A helical minibinder against a Rubellimicrobium pterin-4-alpha-carbinolamine dehydratase

The target was a putative pterin-4-alpha-carbinolamine dehydratase from Rubellimicrobium: MPDLLSEAERQELLPPLGEAGWGADPDTDALRKIWKFRSFSEAWAFMSRVALLAEKRNHHPDWRNVYNVVDLRLTTHDAGGLTRLDTDMAAVIDRYAGAAEVQRDLAQEIQCLCQVQRPGHSNGPA

The starting design was a minibinder of 75 residues: GLSPENAAAIRGLKEDLLDLMEGPYIPPRSAELVRAILETSKKVYQAAAESEEEAEEVKREIEKLKAMFEAYLAQ

Predicted structure:
Amino acid sequence: MPDLLSEAERQELLPPLGEAGWGADPDTDALRKIWKFRSFSEAWAFMSRVALLAEKRNHHPDWRNVYNVVDLRLTTHDAGGLTRLDTDMAAVIDRYAGAAEVQRDLAQEIQCLCQVQRPGHSNGPA
Amino acid sequence: GLSPENAAAIRGLKEDLLDLMEGPYIPPRSAELVRAILETSKKVYQAAAESEEEAEEVKREIEKLKAMFEAYLAQ
Repeated sequence: MPDLLSEAERQELLPPLGEAGWGADPDTDALRKIWKFRSFSEAWAFMSRVALLAEKRNHHPDWRNVYNVVDLRLTTHDAGGLTRLDTDMAAVIDRYAGAAEVQRDLAQEIQCLCQVQRPGHSNGPA
Repeated sequence: GLSPENAAAIRGLKEDLLDLMEGPYIPPRSAELVRAILETSKKVYQAAAESEEEAEEVKREIEKLKAMFEAYLAQ
């Protein structure tokens, strides 16, 4: 099991991930990122690649998917925080996501991001 | 032929599956997950197909991946 990131590793590894849209929450010591894909099919393809990576690394994210939105968290529970497993996986996951839209406002609720229309209440045209 | 989106999805799935199979052992629960991913991916990409011909090609490509994985598990 890898060790918690050292302070030097945090200073080296976390800023580029932050620039890519990963949030670091010191209270939970986890990386979190949200993507919006063009379709469920694209979200599924992304999630499938992440699932296979997770099986290969024996390291699994805590994540949610609503239609075309994927909200994903990485941490190493047994270590009590971030390790090189998390930062290494975050880099690969970014490669799988490619040019998918990144939602940088991590306070946004996932249901609002997918913007599901409600039937029966429309001010819209036809 | 496959649409660009389905071709890319299946190519990525194949690459990742091959990478997973480079390891020496896959636990039974992990193998069940891989099978579920392959079967579900077949359905999702068939539904995204732009023609019946593409949907059949998706099926053929995913069945090849399933056969490859099962051959790996049998060794």

The site lay mostly along a helical stretch of the target, running from aromatic F40 and W44 and acidic E42, past R49 and L52, to charged E55 and K56. The binder's first helix met R49 and K56 with acidic side chains, while its second laid mostly nonpolar ones against F40, W44 and L52.

Nothing was measured in a laboratory: structures and outcomes alike were computed. Each variant was made from the best design so far, called the baseline, and compared with it.

The mutation L20→Y probably left the binder holding the target less tightly, according to the prediction, and was dropped. Leucine, in the first helix, had rested against target E55 and K56, and tyrosine did the same. The contacts did not explain the loss, though the larger, rigid ring may have fitted less well.

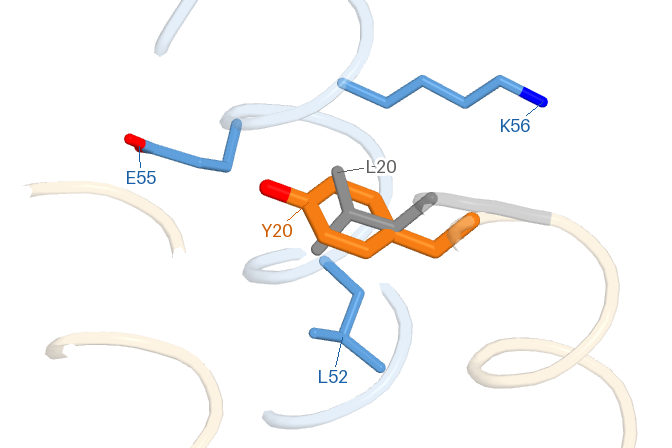
Binder L20→Y is shown with the old side chain in gray, the new one in orange, and target L52, E55 and K56 in blue. The close-ups each come from a single predicted structure, whose polar contacts are dashed; some don't hold up in repeat predictions, and the text doesn't count them.

The variant with V34→T and A48→L lost much of its predicted affinity and was discarded. In the second helix, V34 had only grazed target L52, and A48 target S41. The variant could not be placed reliably on the target, so it was unclear whether added polarity at one position or added bulk at the other was responsible.

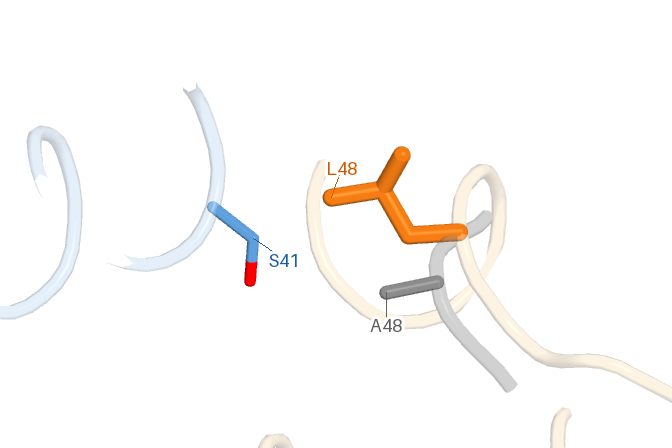
Binder A48→L is shown with target S41.

Carrying E5→R, the binder was about unchanged in predicted binding, and the baseline stood. The glutamate, early in the first helix, had brushed target R38 and E42, while arginine brushed target S39, S41 and E42. Neither formed a salt bridge, which may be why reversing the charge mattered so little.

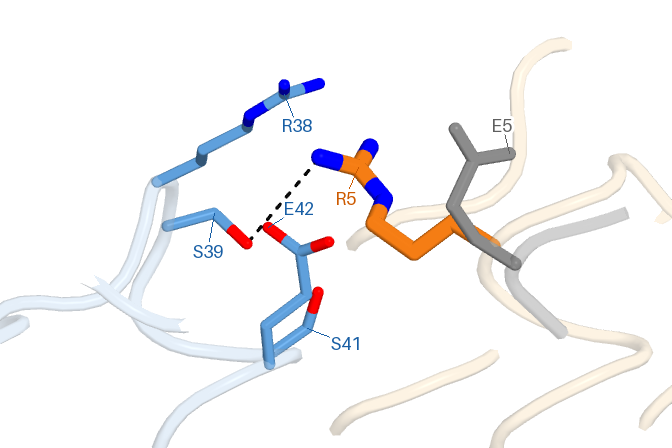
Binder E5→R is shown with target R38, S39, S41 and E42.

As modelled, V44→R rendered the binder less sticky toward the target, so valine stayed. From the second helix it had nestled against target F40, S41 and W44. Arginine kept the aromatic partners but lost the serine, suggesting that a compact nonpolar group suited this patch better than a long charged one.

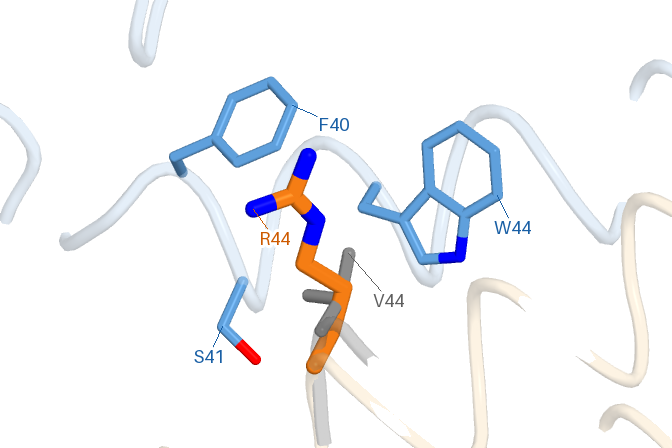
Binder V44→R is shown with target F40, S41 and W44.

For L17→F with D19→E, the computed verdict was worse binding, and neither was kept. In the first helix, phenylalanine turned a glancing contact with target L52 into close packing. Glutamate preserved the aspartate's salt bridge to target K56 but no longer lay snugly against it. Either enlargement could have disturbed the fit.

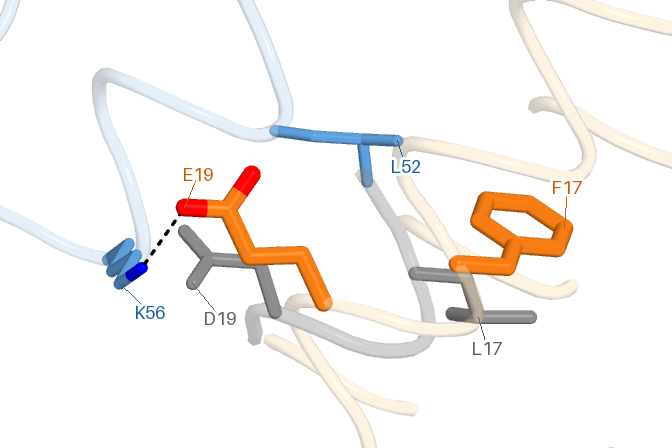
Binder L17→F and D19→E are shown with target L52 and K56.

E15→Q together with L20→A was predicted to make binding far weaker, and the baseline remained. Binder E15 had formed a salt bridge with target R49, and L20 had leaned on target E55 and K56. No dependable bound arrangement emerged for the variant. It gave up both a charge and nonpolar surface, and their costs could not be separated.

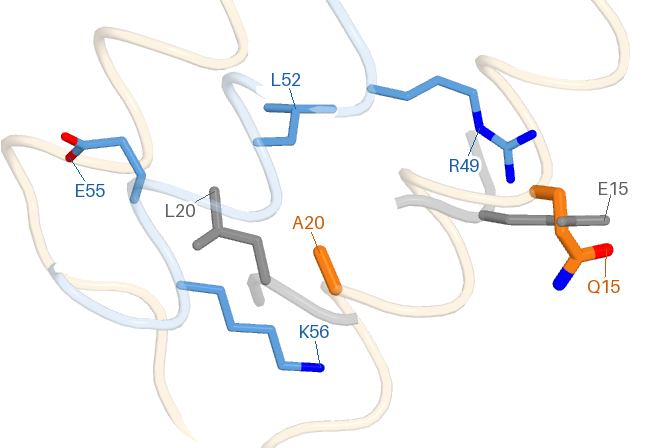
Binder E15→Q and L20→A are shown with target R49, L52, E55 and K56.

With D16→L and S41→W, the binder was expected to hold the target far less tightly, and both were dropped. Binder D16, in the first helix, had lain against target R49 and L52 and paired its charge with the arginine. Binder S41, in the second, had hydrogen-bonded to target W44. The new contacts were too uncertain to read, though tryptophan in place of a small serine could plausibly have crowded the interface.

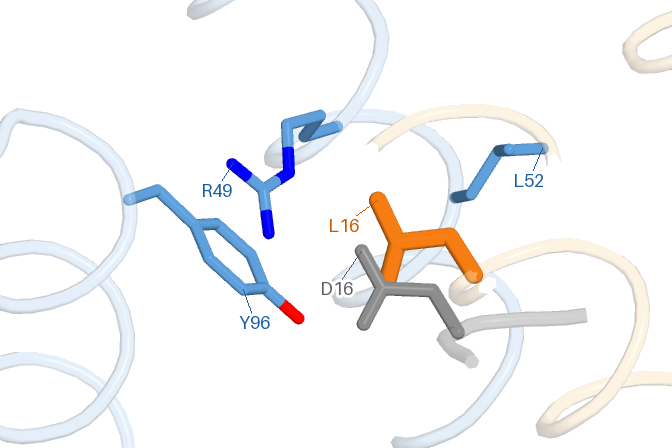
Binder D16→L is shown with target R49, L52 and Y96.

The variant with E5→L and A36→S gained predicted affinity and became the baseline. Where glutamate had only skimmed target R38 and E42, leucine settled against E42, perhaps using the nonpolar stem of that side chain without repelling its charge. Position 36, in the second helix, had no lasting target contact before or after. The contacts pointed to leucine, but it was not tested alone.

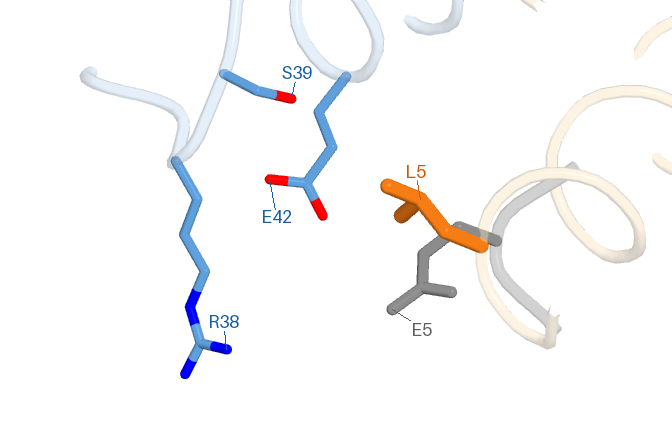
Binder E5→L is shown with target R38, S39 and E42.

Carrying I37→L and T40→F, the binder was greatly impaired in predicted binding, and the pair was set aside. In the second helix, I37 had met target L52, whereas leucine reached target W44 and S48 as well. Binder position 40 lay against target W44 as either threonine or phenylalanine. The contacts did not account for the loss, although the altered shapes may have sat awkwardly around the tryptophan.

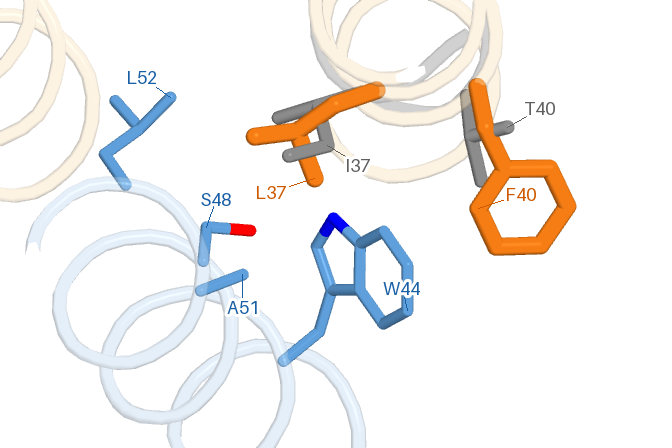
Binder I37→L and T40→F are shown with target W44, S48, A51 and L52.

In the prediction, E15→S with S30→L rendered the binder less sticky, leaving the baseline in place. Position 15 lost its salt bridge to target R49, and position 30, in the second helix, traded a hydrogen bond to target E55 for packing. Elsewhere, binder L5, L33 and I37 gained packing on target R38, L52 and S48 respectively, while binder D16 lost it on L52 and D19 on K56. The new contacts apparently did not repay the lost ones.

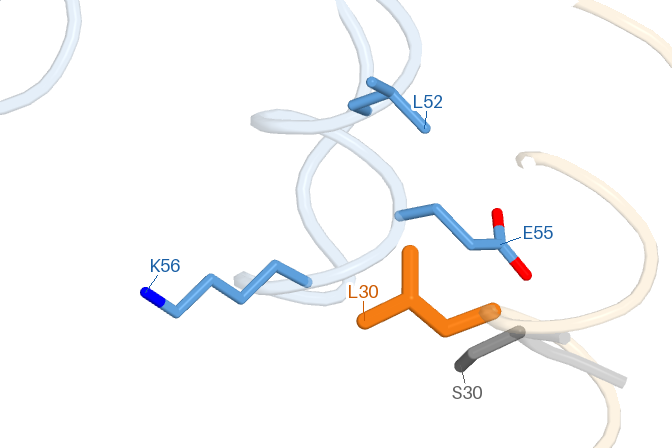
Binder S30→L is shown with target L52, E55 and K56, the old binder overlaid on the new pose.

The computed verdict on L5→R with A71→E was worsened binding, and neither was retained. Leucine's close contact with target E42 gave way to arginine's faint ones with target S39 and S41. Position 71, in the third helix, had no steady hold on the target in either form. Lost packing seemed the likelier cause, consistent with arginine having earlier done no better than glutamate.

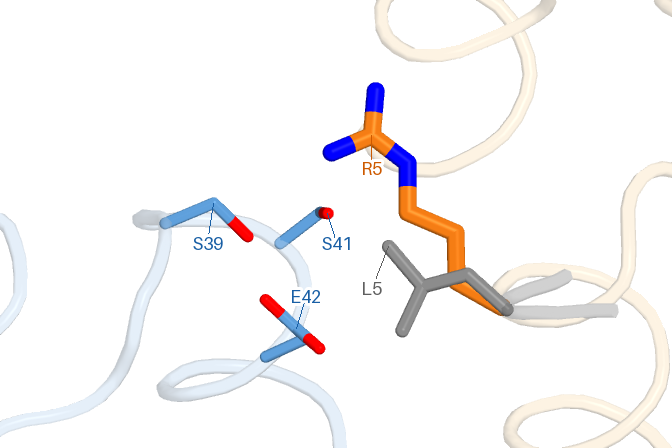
Binder L5→R is shown with target S39, S41 and E42.

N6→S with L20→Q was predicted to weaken binding greatly, and the variant was discarded. In the first helix, N6 had scarcely reached target S41, while L20 in this baseline rested on target K56. The variant had no trustworthy placement. Its result fitted a preference for leucine at position 20, although a cost from N6→S could not be excluded.

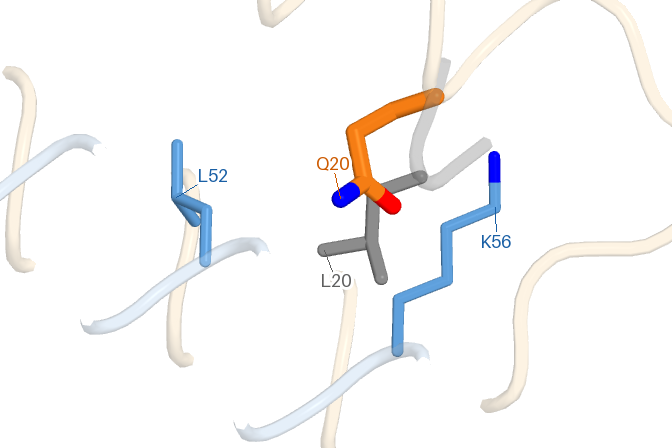
Binder L20→Q is shown with target L52 and K56.

L5→F and A48→K probably left the modelled binder less tightly bound, and were not kept. Phenylalanine extended leucine's contact with target E42 to F37, A45 and A97, and lysine pressed on target S41, which alanine had only grazed. Binder S3 and N6 gained hydrogen bonds to target E42 and S41, and binder A9 met target A45. However, binder E15 lost its salt bridge to target R49, I37 its packing on target L52, and Y45 its packing on target W44. Gains at one end may have shifted the binder away from central contacts.

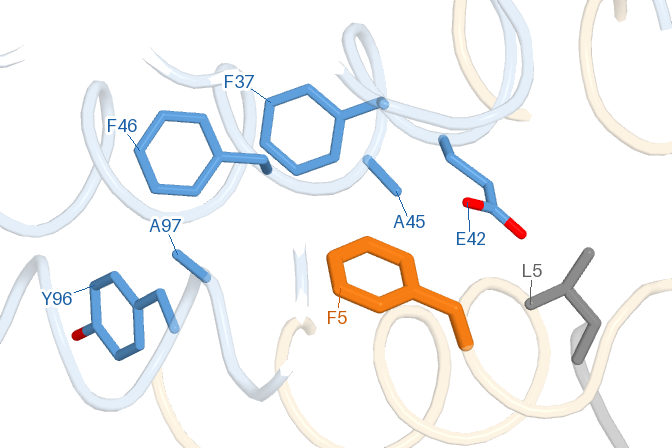
Binder L5→F is shown with target F37, E42, A45 and A97, the old binder overlaid on the new pose.

The D16→G variant gained predicted affinity and became the baseline. Aspartate's salt bridge to target R49 and its packing on R49 and L52 disappeared, leaving only a light touch on L52. In exchange, binder D19 gained a backbone hydrogen bond with target K56, and binder V34 closed on target L52. Removing the side chain may have let both helices seat better, outweighing the lost charge pair.

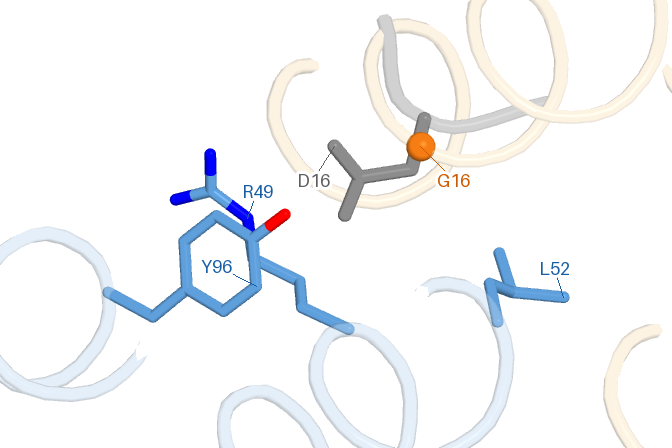
Binder D16→G is shown with target R49, L52 and Y96.

Carrying G12→E and E15→A, the binder was essentially unchanged in predicted binding, so the baseline stood. Position 12 went from a faint contact with target R49 to a salt bridge, while position 15 did the reverse, and binder V34 lost its packing on target L52. The arginine seemed able to accept an acidic partner from either of these neighboring turns of the first helix.

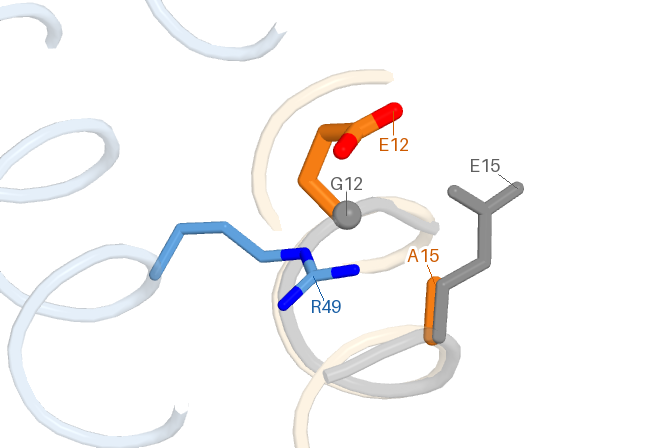
Binder G12→E and E15→A are shown with target R49.

As modelled, G16→S with G23→E rendered the binder stickier toward the target, and both entered the baseline. Where glycine had merely brushed target L52, serine lay against R49 and L52 and hydrogen-bonded to R49. Binder G12 also gained a backbone hydrogen bond with that arginine. In the loop after the first helix, position 23 went from no stable contact to packing and a salt bridge with target K56. Both mutations made plausible contributions, but neither was isolated.

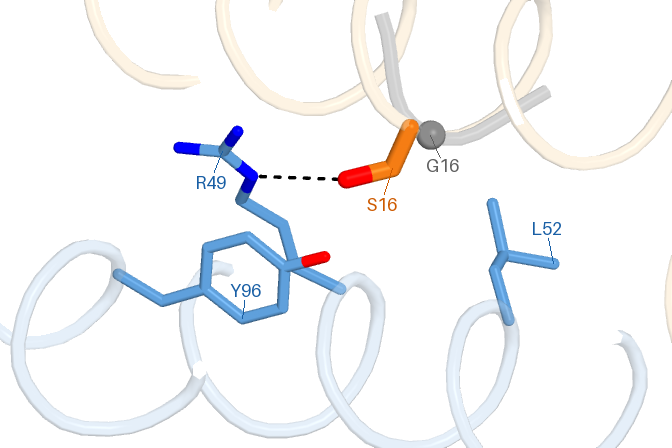
Binder G16→S is shown with target R49, L52 and Y96.

For L13→F with Y45→M, the computed verdict was poorer binding, and both were rejected. In the first helix, leucine had lightly touched target S48, R49 and L52, whereas phenylalanine pressed on A45, S48 and R49. In the second, methionine lost tyrosine's hold on target W44 and A45. Binder L20 also ceased to pack against target E55. The missing aromatic contact was a plausible cause, as was displacement by the phenylalanine.

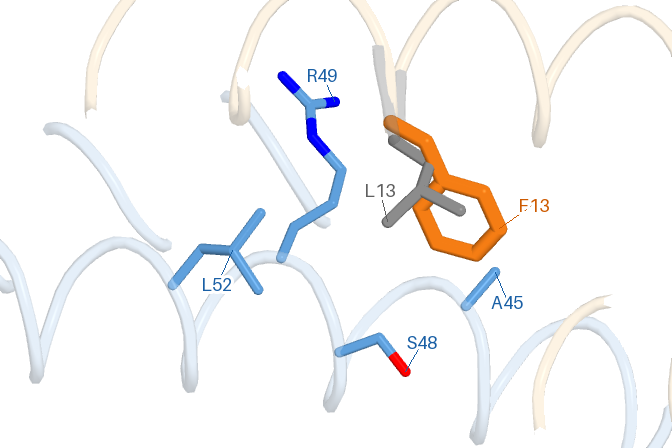
Binder L13→F is shown with target A45, S48, R49 and L52.

The best design carried E5→L, D16→S (by way of glycine), G23→E and A36→S. It had a confidently modelled interface and was predicted to bind far better than the start: GLSPLNAAAIRGLKESLLDLMEEPYIPPRSAELVRSILETSKKVYQAAAESEEEAEEVKREIEKLKAMFEAYLAQ

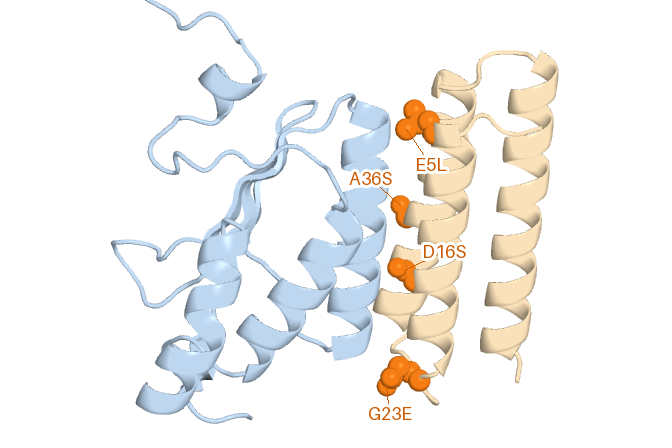
The final complex is shown with the target in pale blue, the binder in pale orange, and side chains that differ from the start as orange spheres.

The predictions favored acidic partners for the target's basic residues: binder D19, E22 and E23 around K56, and a glutamate for R49, at position 15 or about equally at 12. At binder position 16, facing target R49 and L52, they favored a small uncharged residue, serine in the best design. Nonpolar packing came from binder L5 on target E42, L20 on E55 and K56, L33 on E55, V34 on L52 and I37 on S48. Binder T40, V44 and Y45 gathered around target W44, and binder S30 and S41 supplied hydrogen bonds to target E55 and W44.

The predictions disfavored tyrosine at binder position 20 and arginine at 44. With less certainty, because the mutations came in pairs, they also argued against other replacements of L20, against losing Y45 or the hydrogen-bonding serines, and against new aromatic bulk at positions 5, 13, 17, 40 and 41. On this surface they appeared to favor side chains sized to let both helices settle over larger ones that simply touched more of the target.